# A nanobody against ribosomal protein bS6

The starting design is a nanobody (VHH) modelled with its CDR3 loop lying along a strand of its target, small ribosomal subunit protein bS6 from Verrucomicrobiota, while CDR2 touches a helix. All structures and binding outcomes here are computed, and none has been checked by experiment.

Target sequence, possibly a single domain: MKTRNYSATIVIDPSGSEGSSNEMIPKLTEAIAQSDGEVNKVVELGQHDFAYPIKKNFTKGTYLQFEITGSPDTPGKIKEKLRLEKKVDRILIECSN

Starting nanobody: QVQLVESGGGLVQAGGSLRLSCAASGAYFSVKAMTWFRQAPGKEREFVAAVQTKIDSTTYLPSVKGRFTISRDNAKNTVYLQMSSLKPEDTAVYYCGGTRIYLTKDPSDYDYWGQGTQVTVSS

Modelled complex:
């Protein structure tokens, strides 16, 4: 069985109470766990305005970085699991090994 | 500055239970996660369990999942580790650590440490 290390940057809508890092991090961590990923570290990188907003009223995002150990299938599963999450704007997943 | 003081360690027979406490004082408001690590002789410090200070989000080392429970009492600025079904392999000095990171299993990311409490599990 092959394991891989990933860095996932997930950008969330900070608006409203459901957009806080305290509320979103446990939700995102669980979604990653359901995708055969184990979260080893979560860092809030900060909040930044979008140069080119994609959604109306979603003009800035909070950048969260997750370090994950998982399988080769984990990135696709994470993206699919979070596809319908309205608070998630973008997901960038890079393999570290 | 945050000071952390562990207590509750001791000698216990295999299959037994212990409850560790980690009392925090000082600028606790800046700490986002409190975590138990352990270190056996000749080994590196190993992540055991973590809890976030603001909401109930916990993470466990797989080999202790189901046997250990981490919890917190924010009114007392104290974190607990309830250890059950103890095995000789759990013998170690247990350290409480505090970090400004929501979750990290890397000891180098921790800003604050207690002095440790010895847990010895005899067969």
């Amino acid at each position: 069985m092959k394991t891989r290390n990933y860095s996932a940057t997930i950008v969330i809508d900070p608006s409203g109470s459901e957009g806080s890092s305290n509320e979103m991090i446990p939700k995102l961590t669980e979604a990653i766990a359901q995708s055969d990923g184990e979260v080893n570290k979560v860092v809030e990188l900060g909040q930044h305005d979008f140069a080119y907003p994609i959604k109306k009223n979603f003009t800035k995002g909070t950048y969260l970085q997750f370090e994950i150990t998982g399988s080769p299938d984990t990135p696709g599963k994470i993206k699919e699991k979070l596809r319908l999450e309205k608070k998630v704007d973008r997901i960038l997943i890079e393999c570290s090994n | 500055q945050v000071q952390l003081v562990e207590s509750g360690g001791g000698l216990v027979q295999a299959g037994g239970s212990l409850r560790l406490s980690c009392a925090a004082s000082g600028a606790y408001f800046s700490v986002k996660a409190m975590t138990w690590f352990r270190q056996a002789p000749g080994k590196e410090r190993e992540f055991v369990a973590a809890v976030q200070t603001k909401i109930d989000s916990t993470t466990y080392l797989p080999s202790v999942k189901g046997r250990f429970t981490i919890s917190r009492d924010n009114a007392k600025n104290t974190v607990y580790l309830q250890m059950s079904s103890l095995k000789p392999e759990d013998t170690a000095v247990y350290y409480c650590g505090g970090t400004r990171i929501y979750l990290t299993k890397d000891p180098s990311d921790y800003d604050y440490w207690g002095q440790g409490t010895q847990v010895t599990v005899s067969s």

Residues are numbered sequentially along each chain, not by an antibody scheme. The binder's Tyr102 and Leu103 make backbone hydrogen bonds with target Val42, and its Lys105 does so with Asn40. Salt bridges join binder Lys105 to target Glu38 and binder Asp109 to target Lys41. In CDR2, Ile55 and Ser57 rest against the helix.

Each variant is made from the incumbent, the best design so far, and compared with it. Mutations are always in the binder.

## Around the target's Glu38 and Lys41

In which direction does K54Y+I101V move predicted binding?

Result: Sharply downward. Binder Lys54 only grazes target Asn22, and tyrosine finds no steady partner there. Valine at 101 still touches target Lys41, as isoleucine does, and binder Tyr102 gains contact with Val42. These small shifts do not explain the drop, and neither mutation can be singled out.

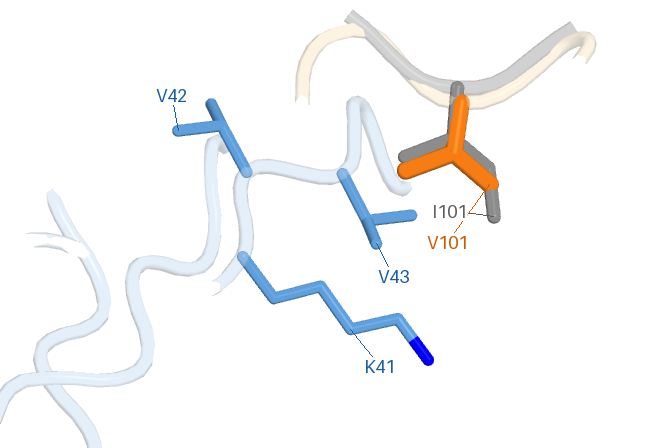
I101V near target Lys41, Val42 and Val43, with the old side chain gray, the new one orange and target residues blue. The close-ups each come from a single predicted structure, whose polar contacts are dashed; the discussion ignores those that don't recur across predictions.

Should K105R bind worse than the incumbent?

Result: Yes, it is predicted to be worse. Arginine keeps lysine's salt bridge to target Glu38 and its backbone bond to Asn40, and even adds contact with both. The contacts do not account for the loss, but positive charge alone is evidently not enough.

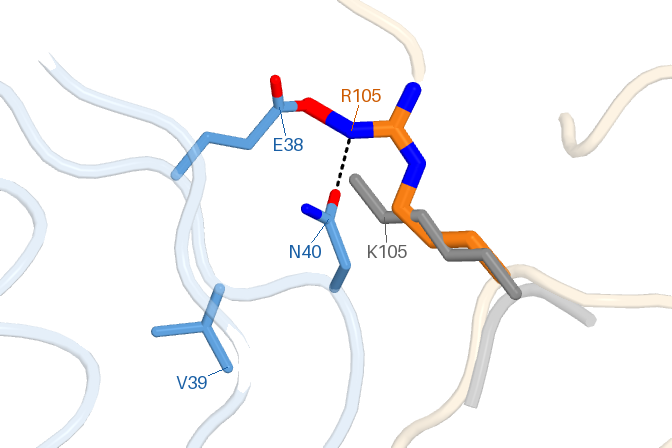
K105R beside target Glu38, Val39 and Asn40.

Does K105T make a better or a worse binder?

Result: A worse one, by prediction. Threonine keeps the backbone bond to target Asn40, but it is short and uncharged, and the Glu38 salt bridge disappears. Binder Tyr102 also loses its hydrogen bond to Glu44 while gaining contact with Val42. The lost bonds plausibly contribute.

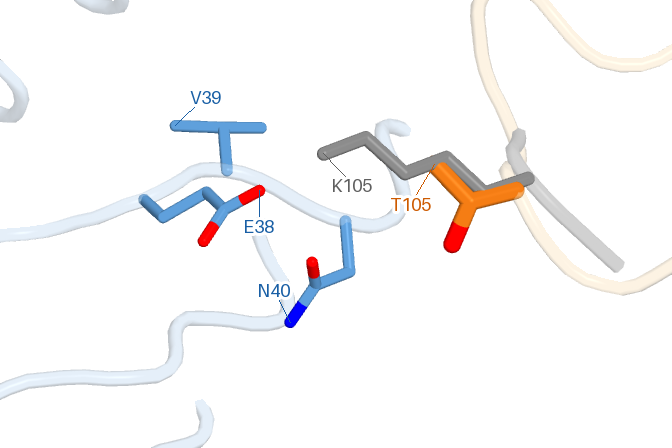
K105T beside target Glu38, Val39 and Asn40.

Which way does D109I shift computed binding?

Result: Steeply downward, and the model can no longer place the binder reliably. Aspartate pairs with the positive charge of target Lys41, which hydrophobic isoleucine cannot do. That salt bridge probably helps anchor CDR3.

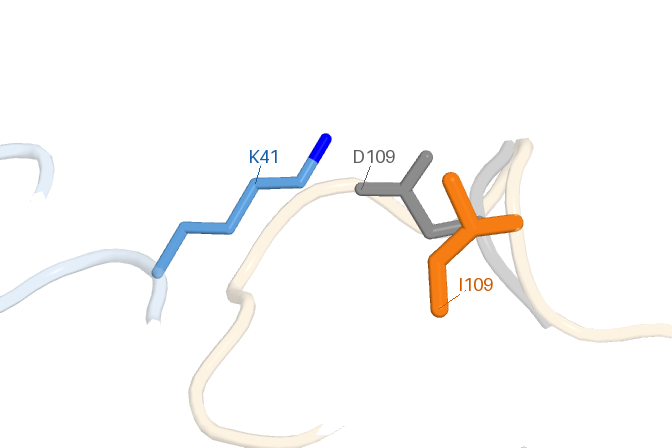
D109I laid onto the earlier design's pose, next to target Lys41.

Is T104N expected to fall below the incumbent?

Result: Yes, predicted binding is weaker. Asparagine touches target Lys41 just as threonine does, and binder residues 101 to 103 pick up contacts along the strand. Extra contacts need not mean a better interface, and here they leave the decline unexplained.

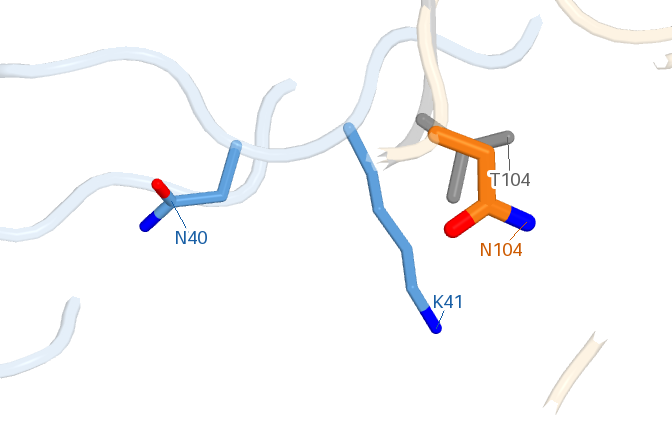
T104N beside target Asn40 and Lys41.

## The loop over the target's Val42

Is Y102N+L103K a better or a worse binder?

Result: Far worse in the prediction, with no dependable binding position. In the incumbent, Tyr102 lies against target Ser21, Ile25 and Glu44 and hydrogen-bonds to Glu44, while Leu103 covers Val42. Polar and charged replacements probably suit the hydrophobic Ile25 and Val42 poorly, though their separate effects are unknown.

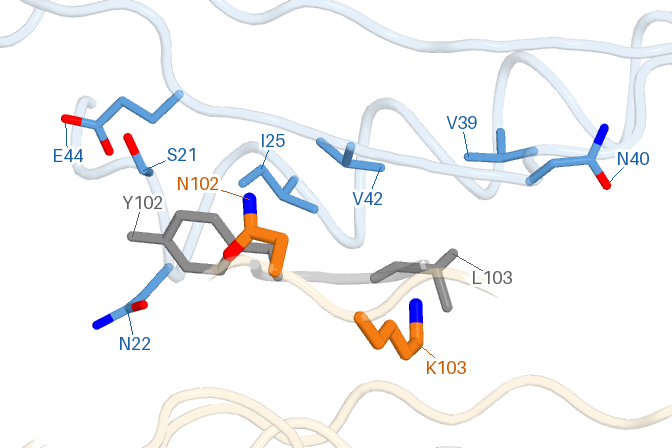
Y102N+L103K laid onto the earlier design's pose, near target Asn22, Ile25, Val42 and Glu44.

What direction does modelled binding take with Y102K+L103V?

Result: It deteriorates greatly, and the docking again becomes uncertain. Lysine could in principle pair with target Glu44, but it lacks the ring that covers Ile25, and valine has less reach than leucine over Val42. Either change could be responsible.

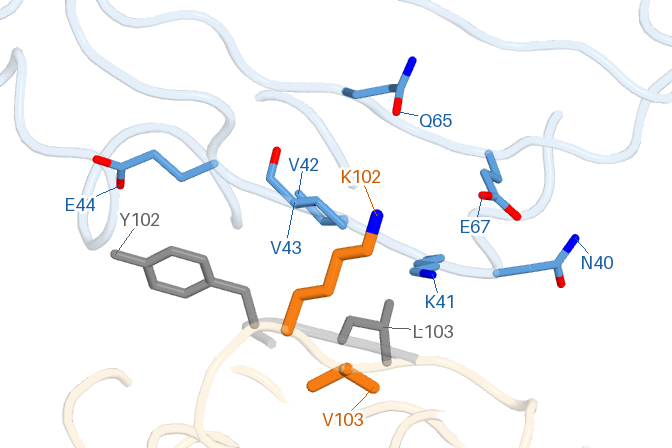
Y102K+L103V laid onto the earlier design's pose, near target Lys41, Val42 and Glu44.

Should Y102F+T104S bind worse than the incumbent?

Result: No, it is predicted to bind better and becomes the incumbent. Phe102 gives up tyrosine's contacts with target Ser21 and Glu44, but sits against Ile25 and Val42 and keeps the backbone bond. Ser104 only brushes Asn40 and Lys41, where threonine rests on Lys41. Meanwhile Lys32, in the binder's CDR1, forms a salt bridge with Glu44. The gain belongs to the pair, and both mutations carry forward.

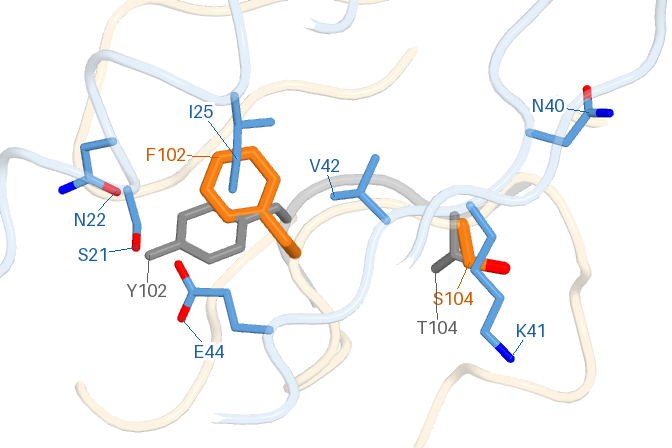
Y102F+T104S with target Ile25, Asn40, Lys41, Val42 and Glu44.

Does L103Y give a better or a worse binder?

Result: Neither; predicted binding stays comparable, so Leu103 remains. Tyrosine keeps the backbone bond and spreads from target Val42 across Val39, Asn40 and Lys41. The site appears to have room for a ring, although this wider footprint brings no clear benefit.

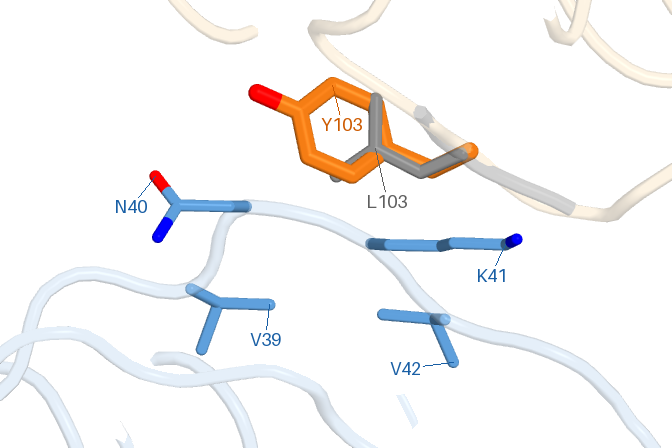
L103Y along target Val39, Asn40, Lys41 and Val42.

How does predicted binding respond to L103D?

Result: It falls heavily, and no reliable complex emerges. Leucine offers target Val42 a hydrophobic partner. Aspartate would put a charge against that nonpolar surface, probably shedding water without enough compensation.

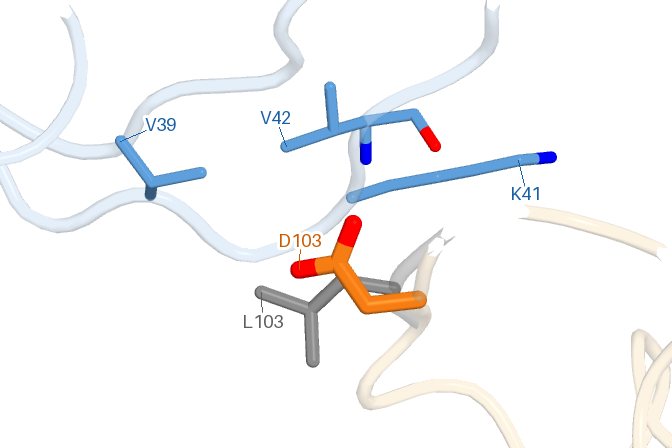
L103D laid onto the earlier design's pose, near target Val39, Lys41 and Val42.

## Helix and strand contacts from CDR2 and CDR3

Is I55E+D109S likely to trail the incumbent?

Result: Yes, by a wide predicted margin, with no settled pose. Glutamate introduces a charge where binder Ile55 meets target Asn22 and Pro26, and serine cannot make aspartate's salt bridge to Lys41. The result agrees with D109I, but the CDR2 mutation may also contribute.

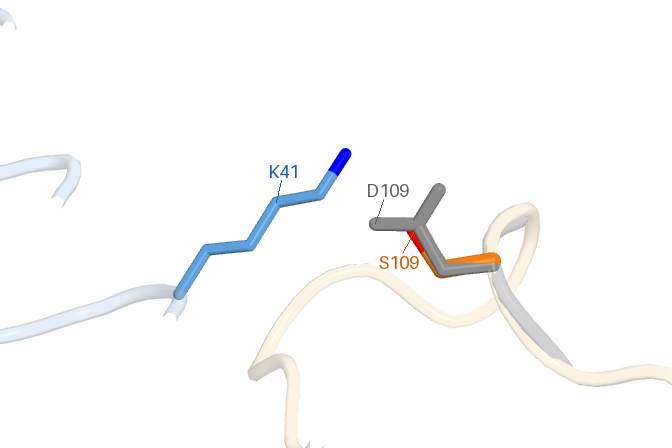
D109S laid onto the earlier design's pose, next to target Lys41.

Does L103I make the binder better or worse?

Result: Much worse, as computed, and its placement becomes unreliable. Isoleucine matches leucine in size and hydrophobicity but branches right next to the backbone. That shape may hinder the fit against target Val42 or the backbone bond to it.

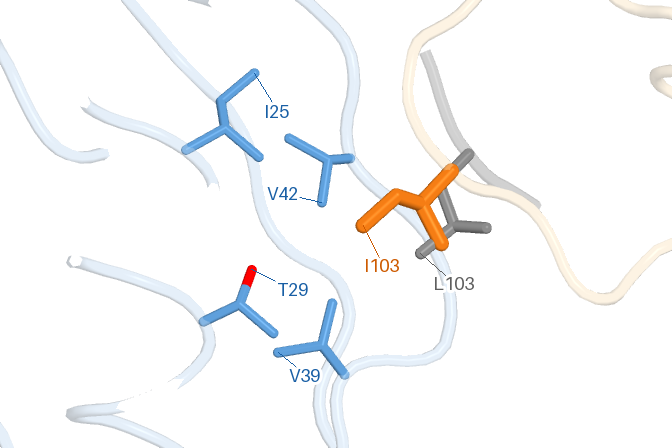
L103I near target Ile25, Thr29, Val39 and Val42.

In which direction does L103F move binding?

Result: Upward, in the prediction, and this variant takes over as incumbent. Phenylalanine keeps leucine's backbone bond and contact with target Val42 and extends over Asn40 and Lys41, although binder Ile55 loses touch with Pro26. A flat, nonpolar ring seems to suit this stretch. Tyrosine's hydroxyl may offset the benefit of its ring.

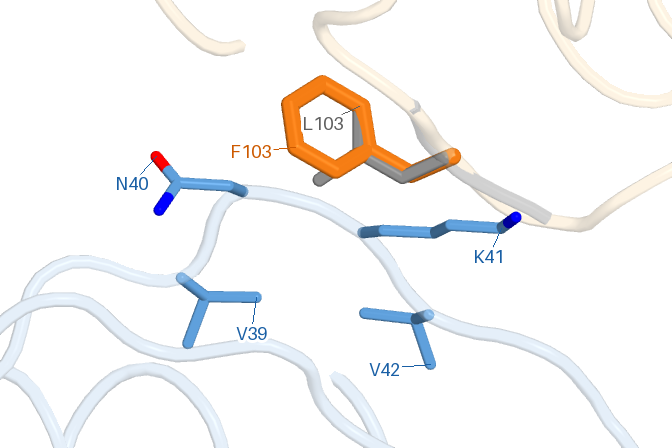
L103F along target Val39, Asn40, Lys41 and Val42.

Should F102Y bind worse than the incumbent?

Result: No, it is expected to bind about equally, and Phe102 stays. Both rings touch target Ile25 and Val42 with the same backbone bond, and the restored hydroxyl does not regain its bond to Glu44. This hints that Ser104 mattered in the earlier paired gain, though position 103 has since changed.

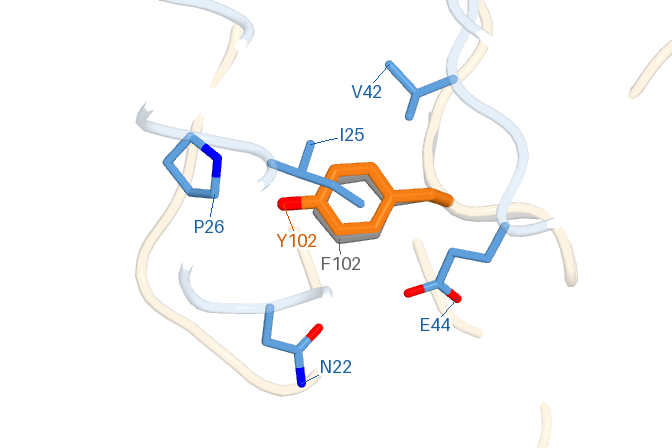
F102Y among target Asn22, Ile25, Pro26, Val42 and Glu44.

Is I101Y+K105N a better or a worse binder?

Result: A far worse one by prediction, lacking a trustworthy pose. Tyrosine adds bulk where binder Ile101 meets target Lys41. Asparagine removes the charge from Lys105, which bridges to Glu38 and also hydrogen-bonds to Asn40. Crowding, the lost charge or both may be at fault.

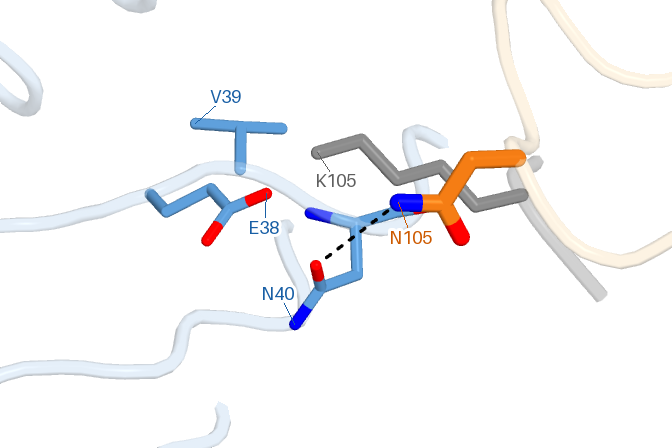
K105N beside target Glu38, Val39 and Asn40.

## Between the target's Ile25 and Glu44

Which way does F102W shift computed binding?

Result: Binding is predicted to improve, making this the new incumbent. Tryptophan keeps phenylalanine's contacts with target Ile25 and Val42, reaches Pro26 and Glu44, and hydrogen-bonds to Asn22. Its large ring, which carries an NH donor, appears to span helix and strand well enough to outweigh losing this position's backbone bond to Val42.

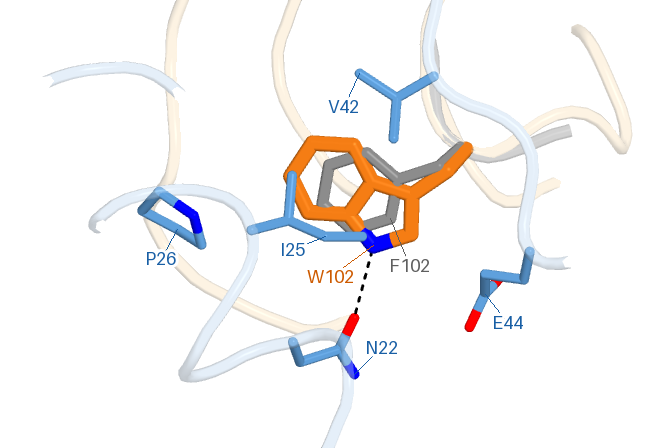
F102W among target Asn22, Ile25, Pro26, Val42 and Glu44.

Is W102Y+S104V expected to bind worse than the incumbent?

Result: Yes, far worse, and the model finds no convincing placement. Tyrosine replaces the tryptophan that reaches target Asn22 and Pro26, and valine replaces the serine against Lys41. The earlier F102Y variant docks and differs from this one only at 104, which points to valine for the lost pose. A larger, wholly nonpolar side chain may fit poorly there.

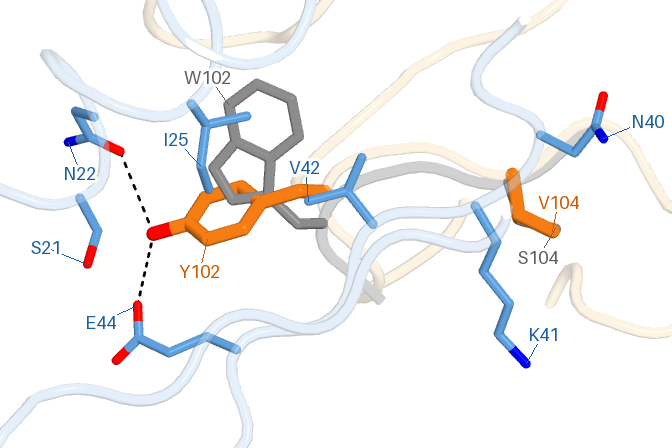
W102Y+S104V laid onto the earlier design's pose, near target Asn22, Ile25, Lys41 and Val42.

Does W102L yield a better or a worse binder?

Result: A much worse one, according to the model. Leucine still touches target Ile25, Val42 and Glu44 and restores the backbone bond, but loses tryptophan's links to Asn22 and Pro26. Binder Lys32 also loses its salt bridge to Glu44. New strand contacts from binder Ile101 and Phe103 do not compensate, suggesting that position 102 needs a broad ring.

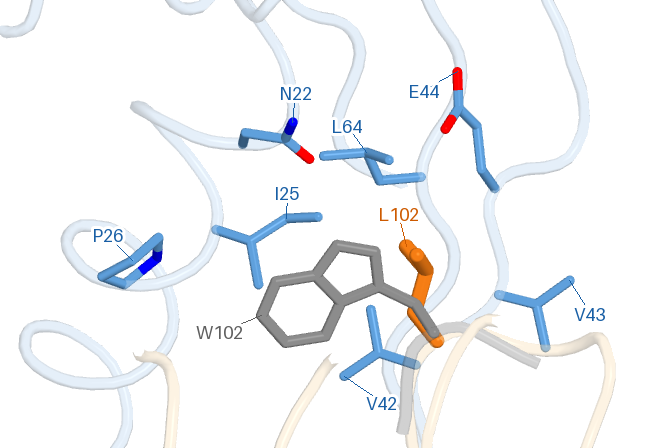
W102L among target Asn22, Ile25, Pro26, Val42 and Glu44.

## The resulting interface

The best design carries Y102W+L103F+T104S. It has a confidently modelled interface and is predicted to bind far better than the start.

Its sequence: QVQLVESGGGLVQAGGSLRLSCAASGAYFSVKAMTWFRQAPGKEREFVAAVQTKIDSTTYLPSVKGRFTISRDNAKNTVYLQMSSLKPEDTAVYYCGGTRIWFSKDPSDYDYWGQGTQVTVSS

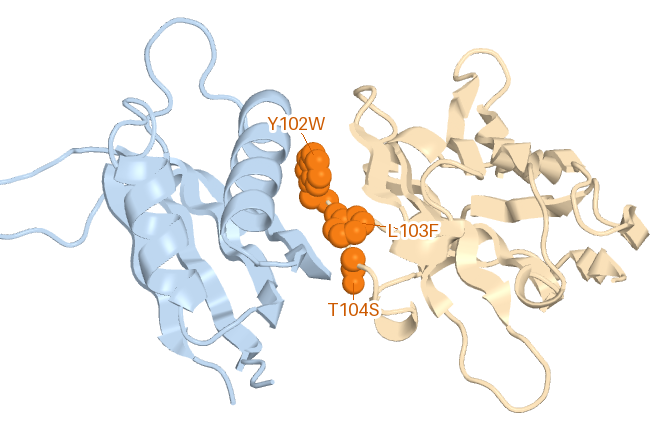
The whole final complex, with the target pale blue, the binder pale orange and side chains that differ from the start as orange spheres.

The predictions favor a binder with two adjacent aromatic residues in CDR3. Position 102 does best as tryptophan, covering target Ile25, Pro26, Val42 and Glu44 and bonding to Asn22. Position 103 does best as phenylalanine, lying over Asn40 and Val42. Serine at 104 sits against Lys41, and backbone bonds from 103 and 105 hold the loop along the strand.

Complementary charges surround this core: binder Lys105 with target Glu38, Asp109 with Lys41, and Lys32 with Glu44. Binder Ile55 adds a helix contact at Asn22.

The predictions argue against leucine at 102, aspartate or isoleucine at 103, asparagine or valine at 104, and losing the acid at 109. At 105 they favor keeping lysine, since even arginine falls short.